Tuning a minibinder against SecB

The target is the preprotein translocase subunit SecB from Brevibacterium, or possibly one domain of it. Its site combines a stretch of strand, E22 to R33, with the loop residues F34 and D35 and a helical surface made of Y109, E112, T116, I117, K120 and V121.

Target sequence: MTFEGDDPLDEVRALIDQVQLESVEFHEVSARRFDSGSDGEDGEISIEVQIREGSGGFGVRLIATAEVAIGEAVVSVAGEYSMSEGADPSSRTIKQFVNEVAVMTVLPYLREGMTTITAKVFGKALYIPIIPRGDIAVELDDEDAVRGDAQV

Starting binder, 66 residues: GKEFTVKMSLPYAEITLEQDKDGDIELTIKFKKPVDVTDPEERKEYLRVLMEAGQLEPNNAKLRLQ

Co-folded model of the target and the binder:
């Protein structure tokens, strides 16, 4: 019988002791100002999260895209994590760590990139708003944690 | 405005400033390898690239197409 006290956050807390943030990396930063665009900030900033799992670590990429009346901007930043030798978390545990910890760690750098490039190109900085923990998140799939379905 | 393309190739980045015939201005900074901004030395290079890109303006004496 499984104890009721199994807390998914306990797995994330254990993972914290087994990972190290190695880098926060920029690859490309760009913005385009429309000559016919208005001065308005009407539009949106959207943020995408991508996770890349690999041998001995994982990466978290945040991609912000601004589409506003004055122009467009794209900023992409990745946090790269290494894991201790012998660490073998499930994909679900990695996703939980990303949702609870890694997104919030990388987000300030993403915000810095967006503010910088839009200030230069638009003449007016766009700020990624304050985002509550959990609002930028990947879906957790219970099958990642519960079942190793061997469907052939 | 006039169409132009200014490209600056640095050891660690390429910076492109373009104005097309519609007058739209695009600035692209592409690092030749990912830049780790948590490392103090790489952050200096990142900030230097941003400074160089900011000096690529049509009315800046440094922005001559030769």

Plausible as they may look, all the structures and binding effects here are computed, not measured. Each mutant is made from the best design so far and compared with it. Substitutions always refer to the binder.

1. Problem: Is the D24N, P34D mutant predicted to be a weaker or stronger partner for the target? Solution: Much weaker, it appears. In the starting binder, D24 forms a salt bridge with target R32, rests against R32 and F34, and hydrogen-bonds to the backbone of D35. Binder P34 lies against target E25 and H27. An aspartate there might be repelled by E25, but the mutant cannot be placed reliably, and either substitution could be responsible.

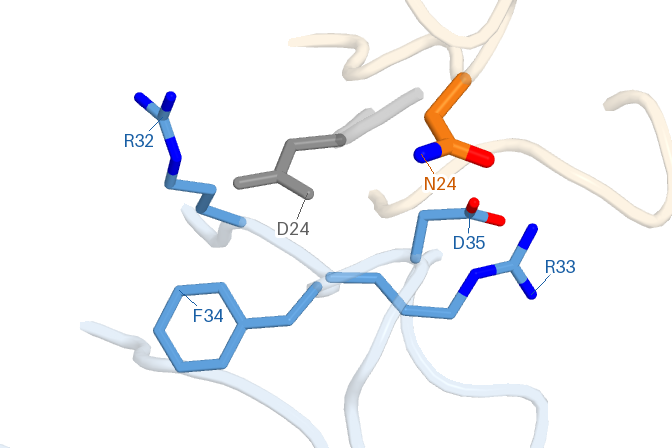
D24N, overlaid on the earlier design's pose near target R32, R33, F34 and D35, with the old side chain gray, the new one orange and target residues blue. Throughout, dashed lines are the polar contacts of just the one model drawn; the text counts only contacts that most of the models share.

2. Problem: Should G23K, V35I, R43Y, L50P be considered a gain-of-binding mutant? Solution: No, it is predicted to lose a great deal of binding, and its position on the target becomes uncertain. Tyrosine cannot keep binder R43's salt bridge to target E112. Proline may distort the first helix, where binder L50 meets target T116. The blame cannot be divided among the four substitutions.

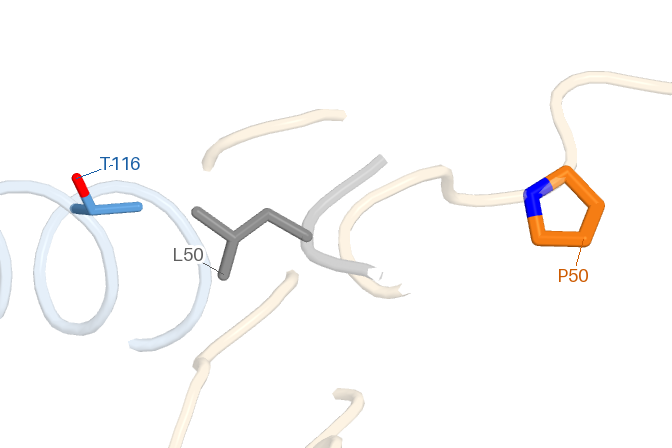
L50P near target T116, with the mutant overlaid on the earlier design's pose.

3. Problem: Does the pair L27Y, R43P hurt or help predicted binding? Solution: It hurts badly, leaving no dependable model of the complex. Binder L27, in the third strand, pairs its backbone with target A31 and sets its side chain against V121. Tyrosine may be too bulky there, while proline at binder position 43 both removes a charge and strains a helix.

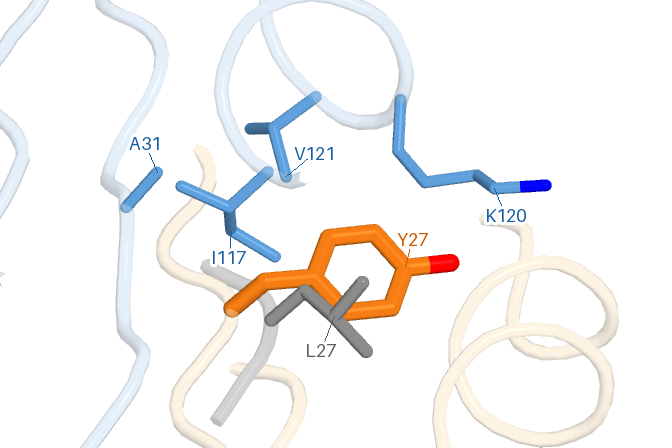
L27Y with target A31, I117, K120 and V121.

4. Problem: Does D24E, L50V make a weaker or stronger partner in the model? Solution: Far weaker, with no trustworthy placement. Glutamate keeps the binder's charge near target R32, but its extra length may spoil the hydrogen bond to the D35 backbone. Valine is shorter than leucine and less suited to a helix, so the contact with target T116 could suffer too.

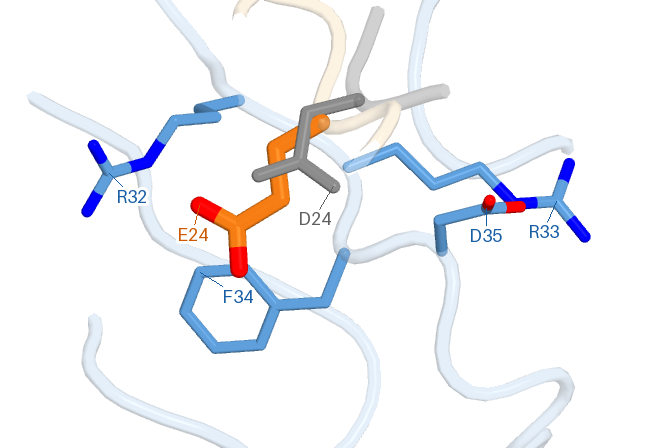
D24E with target R32, R33, F34 and D35.

5. Problem: Is V37L expected to gain binding? Solution: No, it loses binding. Binder V37 sits in a loop, making a backbone hydrogen bond with target V24 and nestling among V24, F26 and Y109. Leucine is similarly hydrophobic but longer and differently branched. The mutant's binding mode is unresolved, though the loss suggests that this spot is sensitive to shape.

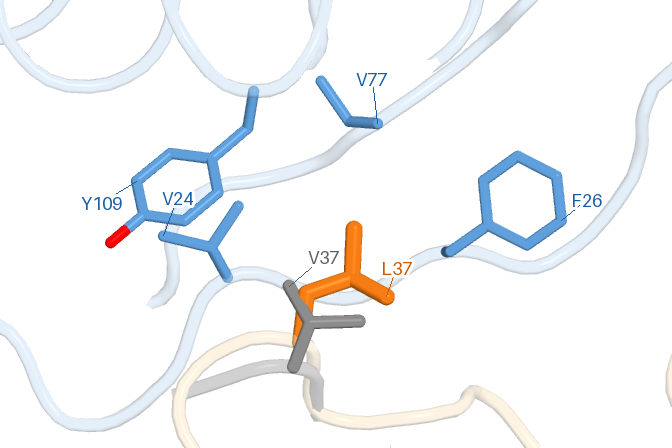
V37L with target V24, F26, V77 and Y109.

6. Problem: Does L50K hurt or help computed binding? Solution: It hurts, and the mutant finds no convincing position. Binder L50 offers a nonpolar surface to target T116. Lysine brings a charge that is costly to bury, and target K120 is only a helical turn from T116, so the substitution may be a poor electrostatic match.

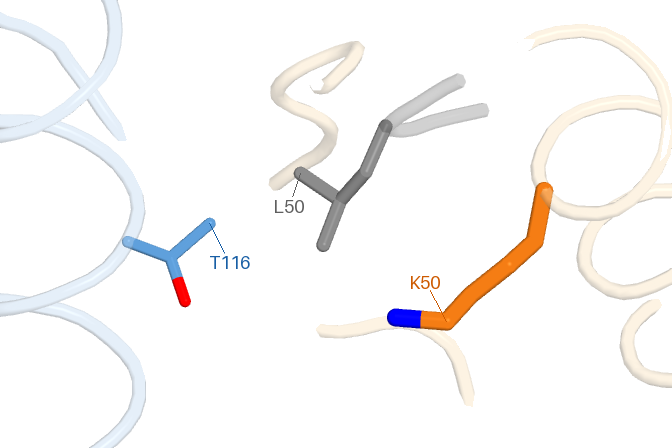
L50K near target T116, with the mutant overlaid on the earlier design's pose.

7. Problem: Is D24A, L27I, R43Q, Y46F predicted to bind more weakly or more strongly? Solution: Much more weakly. The substitutions remove the charges that binder positions 24 and 43 present to target R32 and E112. They also reshape the side chain against target V121 and take a hydroxyl off the ring against F26. Without a reliable structure, none can be singled out.

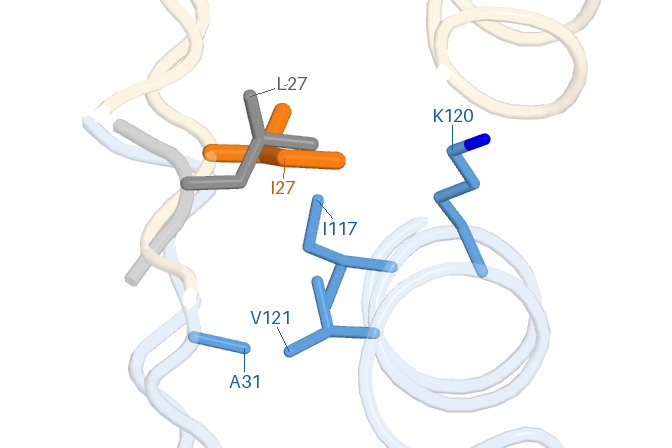
L27I with target A31, I117, K120 and V121.

8. Problem: Should G23N count as a gain-of-binding substitution? Solution: No, predicted binding falls and the placement becomes doubtful. Binder G23 only grazes target D35, so contacts explain little. Glycine may allow a backbone shape at the start of the third strand that other residues find harder to adopt. The starting binder remains the best design so far.

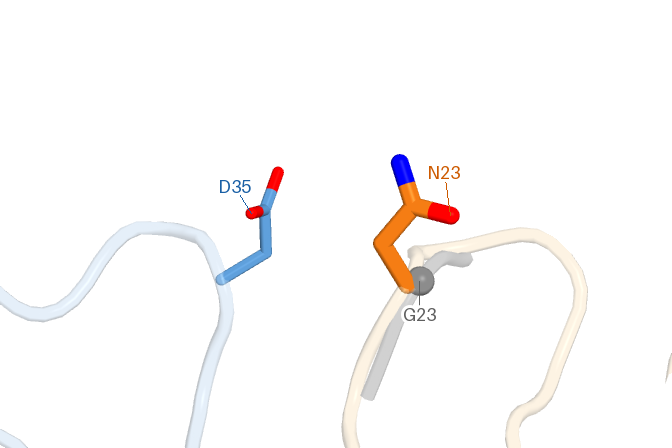
G23N beside target D35.

9. Problem: Does T28S hurt or help binding in the model? Solution: It helps. Binder T28 rests against target E28 and S30, whereas the serine makes a hydrogen bond to S30. Nearby, binder I29 gains contact with target V29, and binder K30 with target E28. Dropping a methyl group may free the hydroxyl to turn and let the strands settle together. T28S is carried forward.

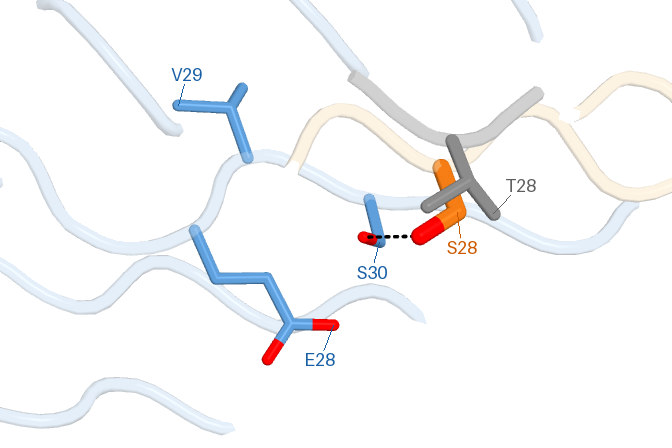
T28S with target E28, V29 and S30.

10. Problem: Is G23R, L27S, F31S, V37I a weaker or stronger predicted partner? Solution: Weaker by a wide margin, with no clear binding mode. In the best design so far, binder L27 touches target I117 and V121, and binder F31 lies over target F26 and H27. Two serines remove much of that hydrophobic surface, a plausible cause, although the substitutions at 23 and 37 may contribute.

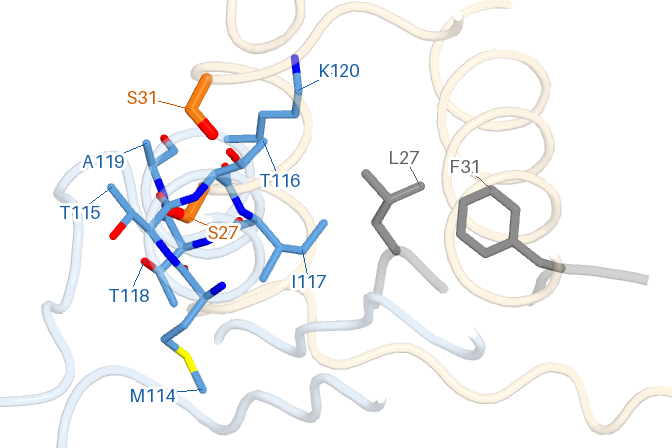
L27S and F31S, overlaid on the earlier design's pose, with target residues M114 through K120.

11. Problem: Does L27A gain binding in the prediction? Solution: No, it loses heavily, and the complex can no longer be modelled with confidence. This time binder position 27 changes alone. Alanine can still make backbone hydrogen bonds to target A31, but is probably too short to reach I117 and V121. Strand pairing seems to need the support of this side chain.

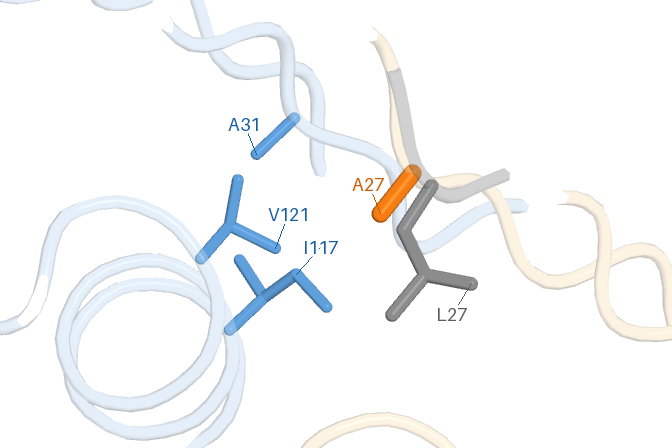
L27A with target A31, I117 and V121.

12. Problem: Is D24T expected to hurt or help? Solution: It hurts greatly, and the binder's placement is again uncertain. In the best design so far, D24 no longer shows its salt bridge, but still lies against target R32 and F34 and bonds to the D35 backbone. Threonine branches close to the main chain and may not reproduce that geometry.

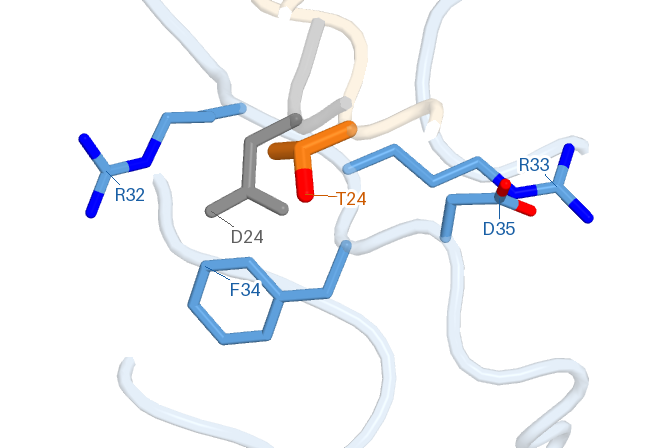
D24T with target R32, R33, F34 and D35.

13. Problem: Is D24N, V35F modelled as a weaker or stronger partner? Solution: Much stronger, it appears. Binder N24 keeps the aspartate's contacts with target R32, F34 and D35, so a negative charge seems unnecessary there. Binder F35, like the valine, only brushes target V24, E25 and F26, and binder I29 loses its packing against V29. These contacts do not explain the gain, and neither substitution is tested alone. Both are kept.

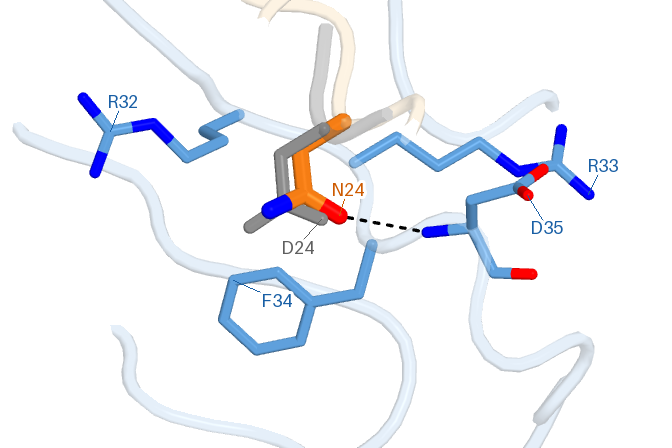
D24N with target R32, R33, F34 and D35.

14. Problem: Should G54W be considered a gain-of-binding substitution? Solution: No, it is predicted to lose binding sharply. Binder G54, in the first helix, has no lasting contact with the target. The tryptophan reaches target T116, I117 and K120 and adds a hydrogen bond to K120 involving the backbone. The contacts give no reason for the loss, a reminder that a larger interface need not be a better one.

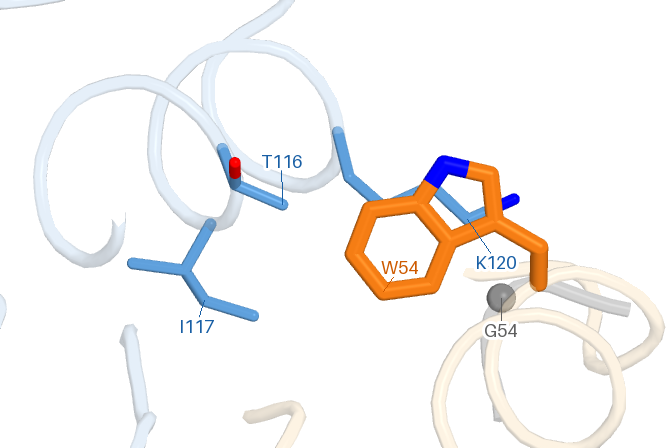
G54W with target T116, I117 and K120.

15. Problem: Does F35I hurt or help predicted binding? Solution: It hurts a lot. Where the phenylalanine makes only glancing contact, binder I35 forms a backbone hydrogen bond with target F26, and binder L50 regains its contact with T116. Again the contacts leave the result unexplained. The ring may matter to the binder's own loop in this sequence.

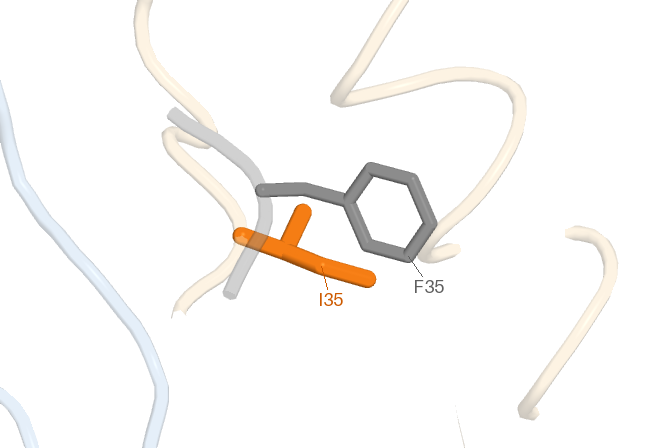
F35I, with no target residue close enough to be drawn.

16. Problem: Is Y12K, F35I, Y46F, G54W a weaker or stronger partner in the prediction? Solution: Stronger, although F35I and G54W each do badly alone. Binder W54 again meets target T116, I117 and K120, F46 keeps the tyrosine's contact with target F26, I35 skims V24 and E25, and position 12 has no persistent target contact. Binder T38 gains target Y109, while binder P34 loses H27. Perhaps the other substitutions help accommodate the tryptophan, but none can take the credit. All four are carried forward.

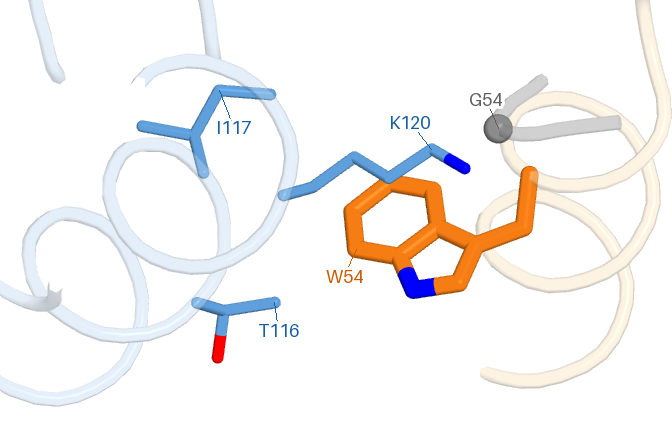
G54W with target T116, I117 and K120.

17. Problem: Is P34N, L50H expected to gain binding? Solution: No, it loses a great deal. Binder N34 keeps the proline's contact with target E25 and adds a hydrogen bond. Binder H50 trades a faint touch on target T116 for a hydrogen bond to K120 involving the backbone. These new bonds may not repay the loss of a loop-stiffening proline and a hydrophobic leucine.

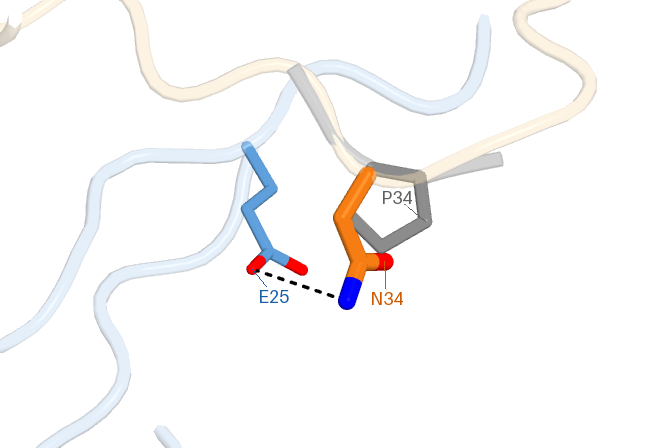
P34N beside target E25.

18. Problem: Does the pair N24Q, L27Y hurt or help modelled binding? Solution: It hurts severely, and no reliable arrangement emerges. Glutamine lengthens the binder side chain that bonds to the target's D35 backbone, and tyrosine enlarges the one against I117 and V121. Either could be a misfit, echoing the D24E mutant and the earlier one containing L27Y.

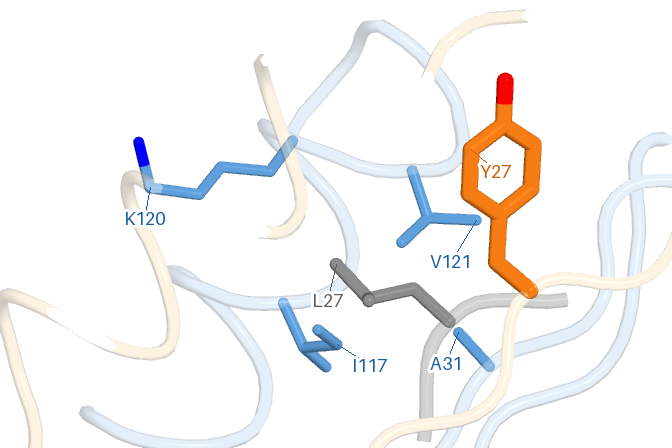
L27Y with target A31, I117, K120 and V121.

19. Problem: Is E26Y, I35F, D36K, L65R predicted to be a weaker or stronger partner? Solution: Far weaker, with its placement in doubt. Tyrosine cannot keep binder E26's salt bridge to target R32. Lysine reverses the charge of binder D36, which touches target S23 and bonds to the V24 backbone. Positions 35 and 65 have little or no target contact, so the first two are likelier culprits, though neither is isolated.

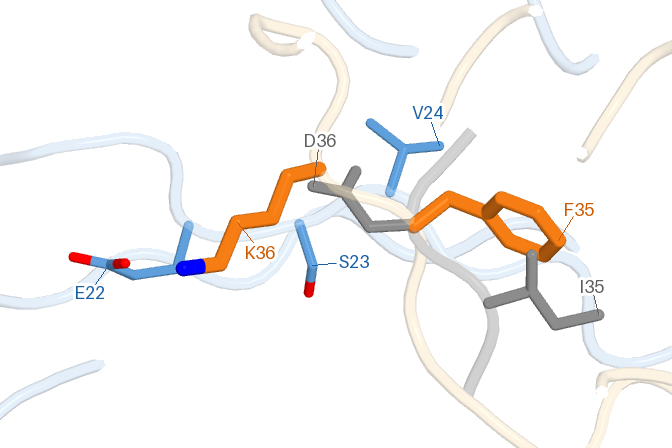
D36K and I35F with target E22, S23 and V24.

The best design overall is mutant 16, which carries Y12K, D24N, T28S, V35I, Y46F and G54W and is predicted to bind far better than the start, with a confidently modelled interface.

Final binder: GKEFTVKMSLPKAEITLEQDKDGNIELSIKFKKPIDVTDPEERKEFLRVLMEAWQLEPNNAKLRLQ

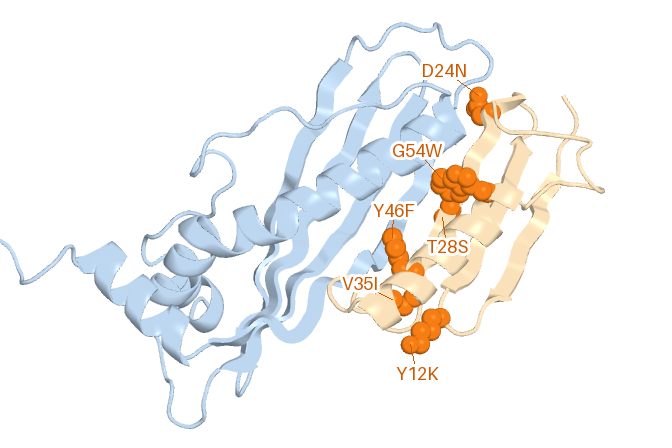
The whole final complex, with the target pale blue, the binder pale orange and side chains that differ from the start as orange spheres.

So what does this target want? The predictions favor a binder strand that pairs with the target's, through backbone bonds from binder I25, L27, I29 and F31 to target R33, A31, V29 and H27. Hydrophobic side chains support it: leucine at binder position 27 against target I117 and V121, valine at 37 among V24, F26 and Y109, and aromatic rings at 31 and 46 against F26.

For polar contacts, they favor a short asparagine or aspartate at binder position 24 for the target's D35 backbone, and serine at 28 for S30. The best design also keeps binder D20 and E26 paired with target R32, R43 with E112, and D36 with the V24 backbone, though none is tested alone.

The predictions argue against shrinking binder L27, lengthening V37, or putting threonine at 24, lysine at 50 or asparagine at 23. Every mutant that replaces binder G23, P34, R43 or L50 fares worse, mostly alongside other substitutions. Tryptophan at 54 and isoleucine at 35 are favored only within the combination that includes K12 and F46, so they should not be borrowed one at a time.